TusA is a small sulfurtransferase, and the target here is a version from Alphaproteobacteria. Its binding site consists of two helical stretches and the adjoining loops, with a hydrophobic patch bordered by acidic and basic side chains.

Target sequence: MTKKILLDVKGLRCPIPVLRAEKIVKKLKTGDTLEVLTTDPKSIQDFKAFCKVANCLFQSFKKTKGVFTILICKGI

The starting design is a helical minibinder of 69 residues: SNEEEFEEILRIARIVAELVKKDVKSEKDIEAIVKIFRKILIKRGFSPSNIEQGRIIVYIFLNRLLNQQ

Structure prediction before any mutation:
């Protein structure tokens, strides 16, 4: 079974959300997912860049009532 | 301590981003700058864990500069 981890970084600004994501992702296995909750709209581009450098797949994001939910999958 | 080392790395990352802000025009520019940044941190003897976090941070900073257009 693959794992799905929730990371709540609402109200936090660059670079804290990405740093916390990195600490989780390095302990995940290929196919595990990280769901990120953030309120900073600039986090979308930050997490796309993070996926490039941390070998993750940026799967999707959605916005609901000022909260962005970002879905990331651990690669190889 | 590791926290003091990381704060130093973060300070260097901010300085580098400010220094090159007019010169970042493509992803290849980011990759080149990050390589140099990583070499500086290795030469300073910082821990591998903090160097990796610093690499990610400076990449994020430079990516924001590139996408300000």
């Amino acid at each position: 079974m693959t794992k799905k981890i929730l990371l709540d970084v609402k109200g936090l600004r660059c670079p804290i959300p990405v740093l916390r994501a990195e600490k989780i992702v390095k302990k995940l296995k290929t196919g595990d997912t990280l769901e990120v909750l953030t309120t900073d709209p600039k986090s979308i581009q930050d997490f796309k860049a993070f996926c490039k450098v941390a070998n993750c797949l940026f799967q999707s994001f959605k916005k609901t009532k000022g909260v962005f939910t970002i879905l990331i999958c651990k690669g190889i | 301590s590791n926290e003091e080392e990381f704060e130093e790395i973060l300070r260097i990352a901010r300085i580098v981003a400010e220094l090159v802000k007019k010169d970042v025009k493509s992803e290849k520019d980011i990759e080149a700058i990050v390589k140099i940044f990583r070499k500086i941190l290795i030469k300073r003897g910082f821990s591998p864990s903090n160097i990796e976090q610093g690499r990610i941070i400076v990449y994020i900073f430079l990516n924001r500069l590139l996408n300000q257009q």

The binder meets the target mainly through its third helix. Binder Ile56, Ile57, Tyr59, Ile60 and Phe61 cover a surface that includes target Cys14, Pro15, Leu19, Ala49, Phe50 and Val53. Toward one end of the helix, binder Gln53 hydrogen-bonds to target Glu22, and toward the other, binder Arg64 pairs with target Asp40 and Asp46.

All structures and outcomes here are computed predictions that have not been tested by experiment. Each variant is made from, and compared with, the current lead, which at first is the starting design.

## Variant 1: Ser49 and Arg64

With Ser49→Phe and Arg64→Asp, both in helix 3, binding is expected to fall far below that of the current lead. Binder Ser49 only grazes target Lys26, whereas Arg64 lies against target Cys14 and Lys42 as well as forming its salt bridges. The variant cannot be placed on the target with confidence. Repulsion between the new aspartate and the target's aspartates is a plausible cause, although the phenylalanine may contribute.

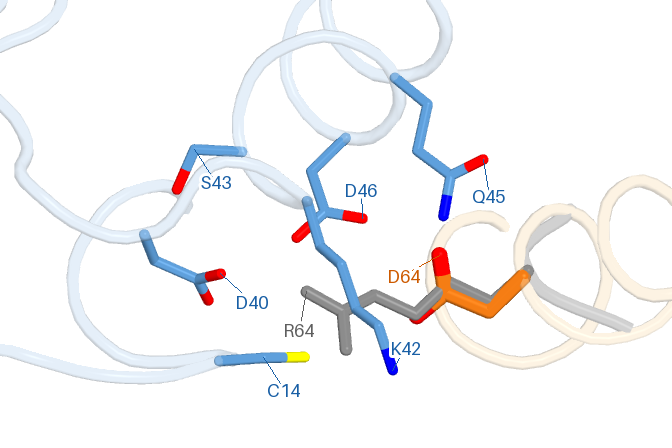
Arg64→Asp, with the variant laid onto the earlier pose, showing the old side chain in gray, the new one in orange, and target residues including Asp40, Lys42 and Asp46 in blue. Only one of the repeated predictions is pictured each time, with dashes for its possible hydrogen bonds; a bond that most other predictions lack is treated as absent in the text.

## Variant 2: Glu27 and Ile56

Modeling suggests that, upon Glu27→Asp in helix 2 and Ile56→Tyr in helix 3, the binder loses much of its affinity. Yet Asp27 forms a salt bridge with target Lys52, which the glutamate hardly reached, and Tyr56 keeps the contacts with target Glu22, Phe50 and Val53 while adding Ala54. Nearby, binder Ile60 leaves target Ala49 and Phe50 for Val18. The bulky ring may change how the helix sits, but the contacts do not clearly explain the loss.

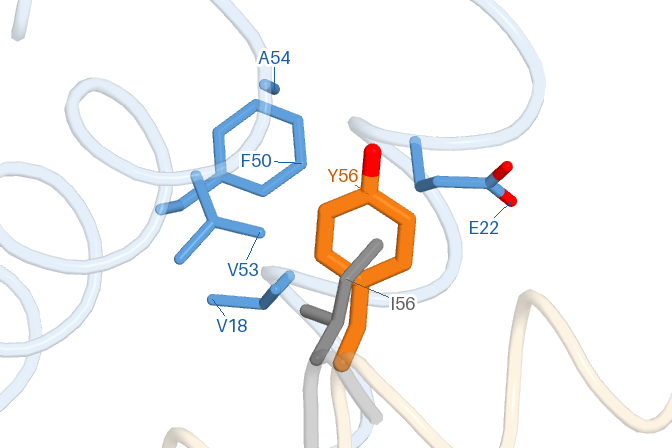
Ile56→Tyr among target Val18, Glu22, Phe50, Val53 and Ala54.

## Variant 3: Gln53 and Asn67

In the presence of Gln53→Tyr and Asn67→Ser, toward opposite ends of helix 3, predicted binding appears diminished. Gln53 rests on target Leu19 and hydrogen-bonds to Glu22, while the tyrosine lies against target Glu22 and Lys23 without that bond. Binder position 67 only brushes target Gln45 in either form. An aromatic ring may be a poor match for this charged edge, though neither swap is tested alone.

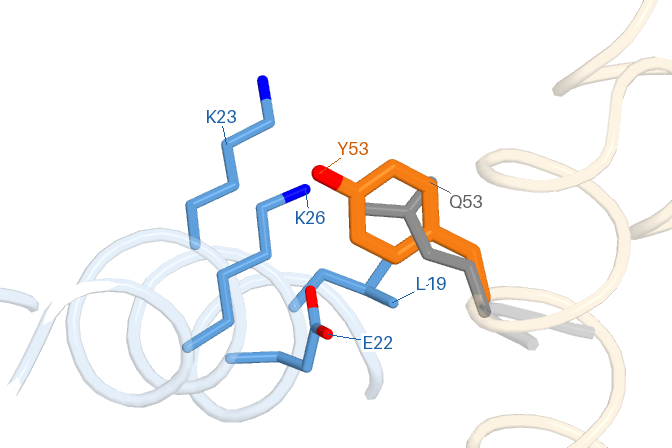
Gln53→Tyr beside target Leu19, Glu22, Lys23 and Lys26.

## Variant 4: Proline at 64

Prediction places Arg64→Pro far below the current lead. The salt bridges to target Asp40 and Asp46 disappear, the proline makes no lasting contact, and the binder adopts a different pose. Proline has neither a charge nor the backbone amide hydrogen that a helix uses, so it may both remove an anchor and distort helix 3.

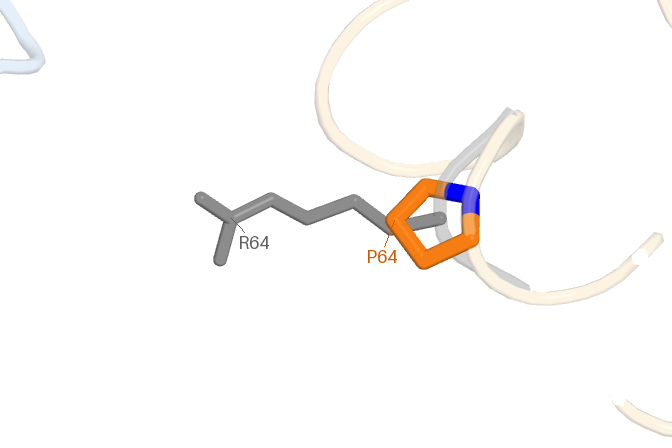
Arg64→Pro, with the old binder laid onto the new pose and no target residue near enough to draw.

## Variant 5: Ile57 and Arg64

Assuming the binder acquires Ile57→Leu and Arg64→Tyr, the complex is predicted to be much less stable. In the lead, Ile57 sits on target Pro15 and Leu19, but no reliable arrangement emerges for the variant. Leucine preserves hydrophobic character, whereas tyrosine cannot replace the arginine's salt bridges. That makes position 64 the likelier cause, without clearing the leucine.

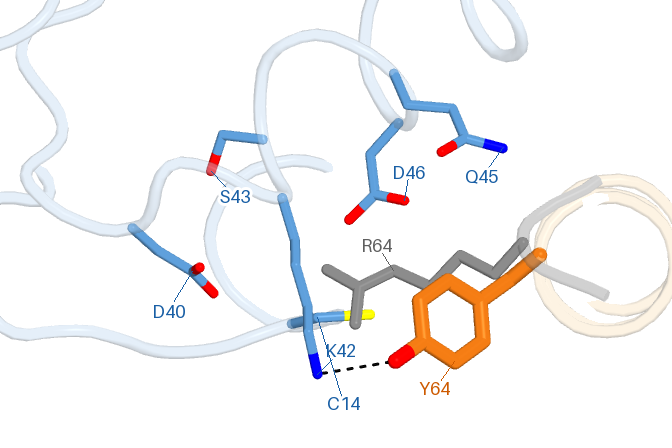
Arg64→Tyr near target Cys14, Asp40, Lys42 and Asp46.

## Variant 6: Small side chains at 49 and 64

If the binder takes on Ser49→Ala and Arg64→Ser, its modeled engagement with the target is impaired. Neither new residue holds a steady contact, and binder Ile60 again trades target Ala49 and Phe50 for Val18. Serine is polar but short and neutral, so the missing salt bridges probably account for some of the decline.

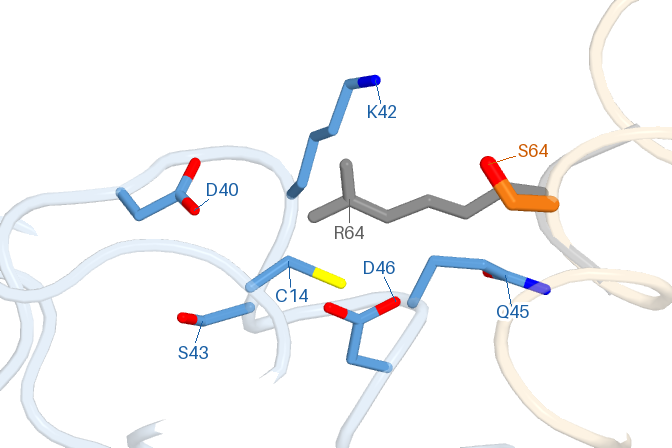
Arg64→Ser near target Cys14, Asp40, Lys42 and Asp46.

## Variant 7: Tryptophan at 64

Once Arg64→Trp is introduced, binding is expected to decrease sharply. The arginine's well-defined contacts give way to a complex of uncertain geometry. Tryptophan is large and can donate a hydrogen bond, so this single swap suggests that those properties are not enough. Target Asp40 and Asp46 seem to call for a positive charge on a long, flexible side chain.

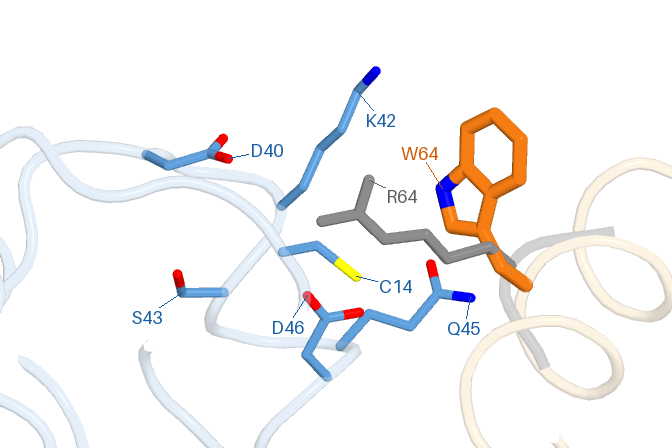
Arg64→Trp with target residues including Asp40, Ser43, Gln45 and Asp46.

## Variant 8: Gln53 and Arg55

Upon Gln53→Arg and Arg55→Ala, modeling suggests that the binder loses affinity. Arg53 only skims target Leu19 and Glu22, and Ala55 gives up the arginine's hydrogen bond to the backbone of target Val53. Binder Ile57 also loses target Pro15, and Ile60 makes the same shift toward Val18. An arginine at 53 could in principle pair with target Glu22, but neighboring Lys23 may discourage a positive charge there. The effects of the two swaps cannot be separated.

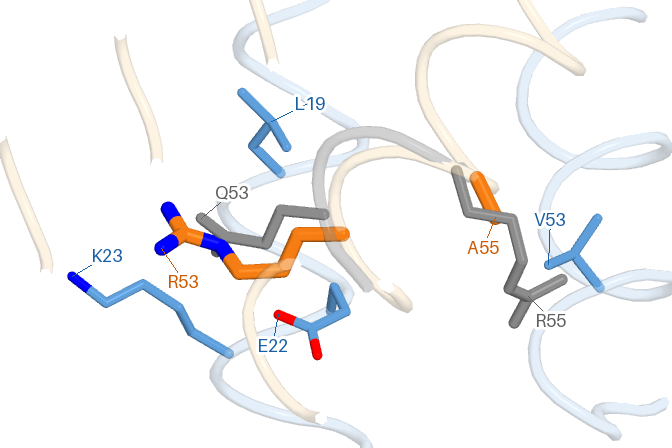
Gln53→Arg and Arg55→Ala with target Leu19, Glu22, Lys23 and Val53.

## Variant 9: Arginine at 21

With Lys21→Arg in helix 1, computed binding appears essentially unaffected. Neither side chain makes sustained contact with the target, and both are positive, so the interface has little reason to respond. The swap is not carried forward.

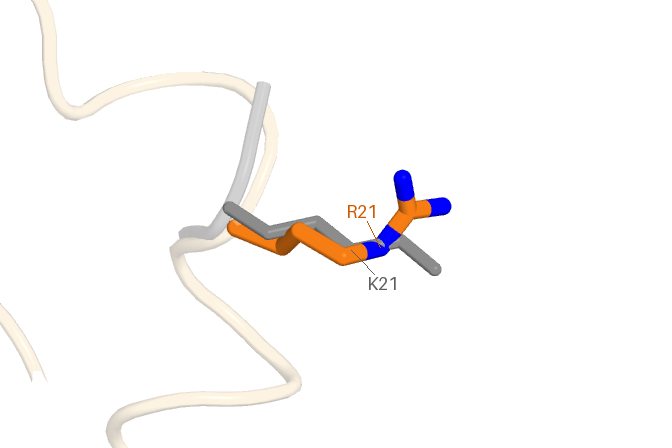
Lys21→Arg, with no target residue close enough to be shown.

## Variant 10: Ile60 and Asn67

The pair Ile60→Met and Asn67→Tyr ranks below the current lead in predicted binding. Ile60, in the middle of the binding face, touches target Asp46, Ala49 and Phe50. Methionine keeps Asp46 but otherwise turns to Cys14, Pro15 and Val18, while binder Tyr67 settles against target Gln45. Binder Arg64 loses its salt bridge to target Asp40, an indirect cost that may outweigh the new packing.

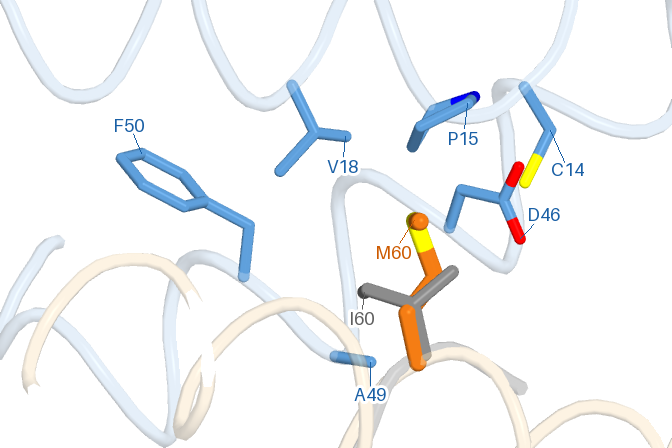
Ile60→Met among target Cys14, Pro15, Val18, Asp46, Ala49 and Phe50.

## Variant 11: Leucine at 56

Assuming the binder acquires Ile56→Leu, the complex is predicted to be more stable. Leucine keeps target Glu22 and Phe50 and exchanges Val53 for Val18. Binder Phe61 gains target Pro15, although Gln53 loses its hydrogen bond to target Glu22. Binder Ile60 moves from target Ala49 and Phe50 to Val18, but it does so in less favored variants too, so that shift alone cannot explain the gain.

Leucine has the same volume as isoleucine, branches farther from the backbone and is more at ease in a helix, which may let it fit the patch better. This variant becomes the current lead.

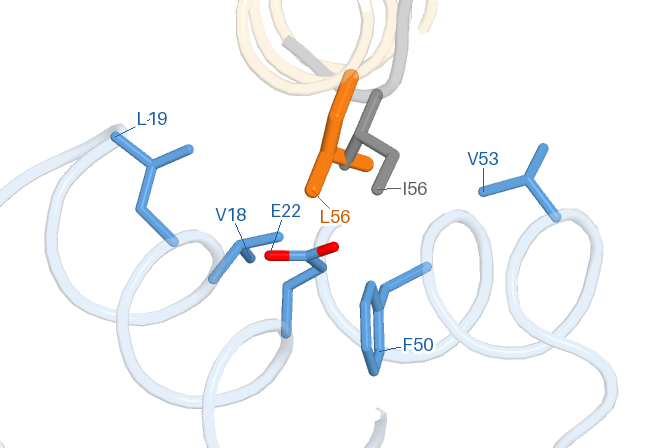
Ile56→Leu among target Val18, Leu19, Glu22, Phe50 and Val53.

## Variant 12: Leu56 and Arg64

If the binder takes on Leu56→Val and Arg64→Met, its engagement is expected to be severely impaired. No dependable binding mode is found. Valine may be too short to fill the leucine's place against target Val18 and Phe50, and methionine offers flexibility without the charge that pairs arginine with the target's aspartates. Either or both could be responsible.

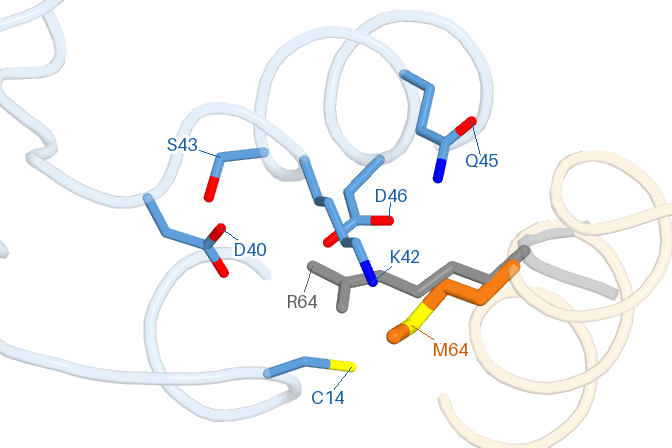
Arg64→Met, with the variant laid onto the earlier pose, near target Cys14, Asp40, Lys42 and Asp46.

## Variant 13: Leu10 and Ile57

With Leu10→His in helix 1 and Ile57→Lys in helix 3, binding is expected to drop steeply. In the current lead both residues lean on target Pro15, and Ile57 also covers Leu19. The variant's placement is too uncertain to assign contacts. Polar or charged groups must shed water to enter such a nonpolar spot, a cost that probably goes unrepaid here.

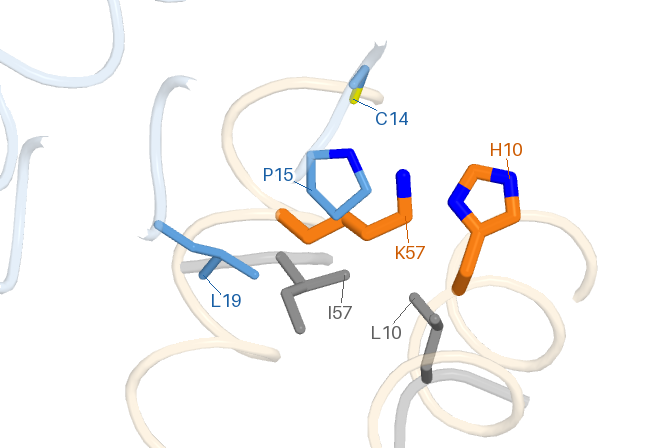
Ile57→Lys and Leu10→His beside target Cys14, Pro15 and Leu19.

## Variant 14: Gln53 and Leu65

Modeling suggests that, upon Gln53→Glu and Leu65→Ile in helix 3, the binder gains affinity. Glu53 stays on target Leu19 and adds a salt bridge to Lys23, while binder Tyr59 gains a hydrogen bond to the backbone of target Ala49. Position 65 has no steady target contact before or after. Glutamate keeps the shape of glutamine while complementing the lysine, which is the most direct explanation, though Ile65 could act through the binder's fold. Both swaps pass into the new lead.

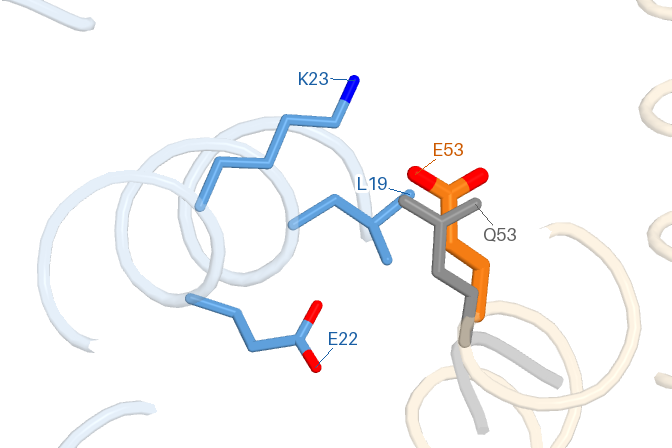
Gln53→Glu beside target Leu19, Glu22 and Lys23.

## Variant 15: Glutamate at 60

In the presence of Ile60→Glu, predicted binding appears greatly diminished. The lead's Ile60 lies against target Val18 and Asp46, and the variant has no convincing fit to the target. A carboxylate here would sit between a hydrophobic side chain and another negative charge, so burial and repulsion probably both count against it.

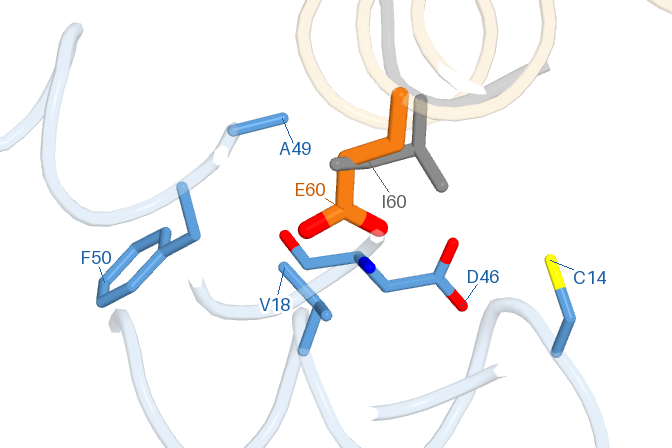
Ile60→Glu, with the variant laid onto the earlier pose, among target Cys14, Val18, Asp46, Ala49 and Phe50.

## Variant 16: Ile60 and Asn63

Prediction places Ile60→Leu with Asn63→Glu far below the current lead. Leu60 retains target Val18 and Asp46. One helical turn along, position 63 gives up its packing against target Ala49 and forms a backbone hydrogen bond to Gln45. These modest changes do not account for so large a loss. Altered branching at 60, or added negative charge in the region of target Asp46, may be involved.

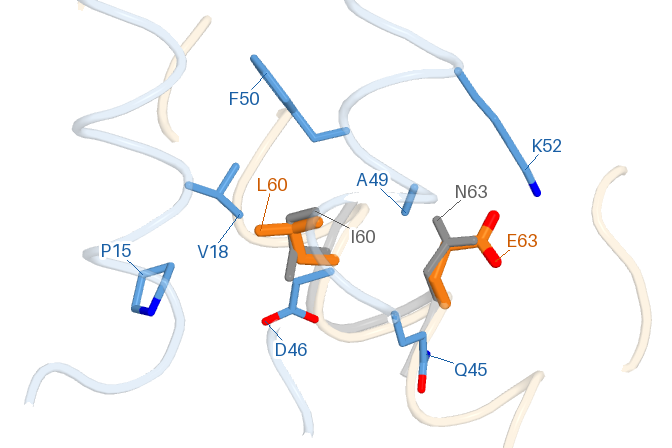
Ile60→Leu and Asn63→Glu with target residues including Val18, Gln45, Asp46 and Ala49.

## Variant 17: Ile60 and Arg64

Should the binder acquire Ile60→Leu and Arg64→Pro, the complex is predicted to be far less stable. Both original residues contact target Asp46, and with both replaced the binder cannot be positioned reliably. Proline alone carries a large penalty in variant 4 and could suffice here, so this result says little about leucine at 60.

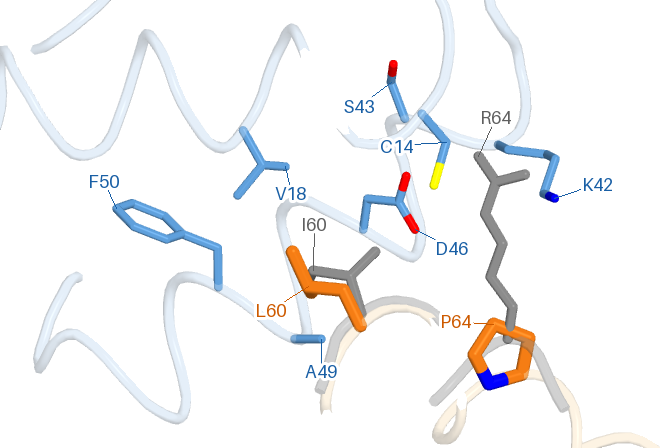
Ile60→Leu and Arg64→Pro with target residues including Cys14, Val18, Lys42 and Asp46.

## Variant 18: Arg55 and Ile57

If the binder takes on Arg55→Val and Ile57→Val, its modeled engagement with the target is enhanced. Arg55 no longer holds a steady target contact in the current lead, and valine makes none either. Val57 keeps target Pro15 and Leu19 despite being one carbon smaller. Binder Asn67 now rests against target Gln45, while binder Leu10 leaves target Pro15. A smaller side chain at 57 may let the helix settle differently, but the contacts do not establish which swap matters. Both are carried forward.

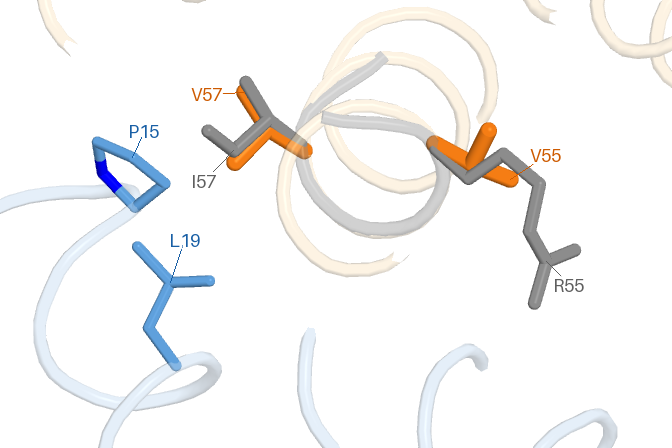
Ile57→Val and Arg55→Val with target Pro15 and Leu19.

## The resulting design

Variant 18 is the best design overall, with predicted binding far better than that of the start and a confidently modeled interface. It carries Gln53→Glu, Arg55→Val, Ile56→Leu, Ile57→Val and Leu65→Ile.

Final sequence: SNEEEFEEILRIARIVAELVKKDVKSEKDIEAIVKIFRKILIKRGFSPSNIEEGVLVVYIFLNRILNQQ

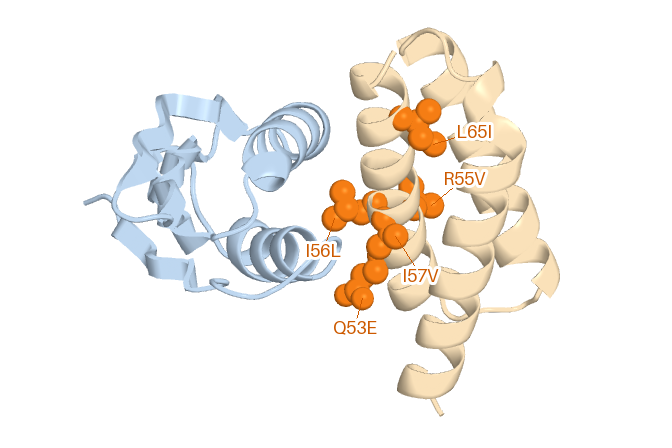
The whole final complex, with the target in pale blue, the binder in pale orange, and side chains that differ from the start as orange spheres.

## What TusA asks of a binder

The predictions favor a helix with a hydrophobic center and a complementary charge at each end. At one end, binder Arg64 pairs with target Asp40 and Asp46 despite the nearby Lys42. Every variant that replaces it fares worse, although only proline and tryptophan are tested alone. At the other end, the favored design has glutamate at 53, which reaches target Lys23 despite the nearby Glu22. Variants with tyrosine or arginine there, each alongside a second swap, are disfavored.

Between these charges, the predictions favor aliphatic side chains of moderate size: binder Leu56 on target Val18 and Phe50, valine or isoleucine at 57 on target Pro15 and Leu19, and Ile60 on target Val18 and Asp46. Leucine at 56 is the only improvement traced to a single swap. Binder Phe6, Tyr59 and Phe61 add aromatic packing around this center, Asn63 and Asn67 meet target Ala49 and Gln45, and binder Glu27 pairs with target Lys52.

The changes to avoid, on these predictions, are removing the arginine at 64, putting proline into the binding helix, and bringing charged or polar groups onto the hydrophobic patch, most clearly at 60. A bulky ring at 56, methionine or leucine at 60, and an acid at 63 also warrant caution, though the evidence against them comes only from paired swaps.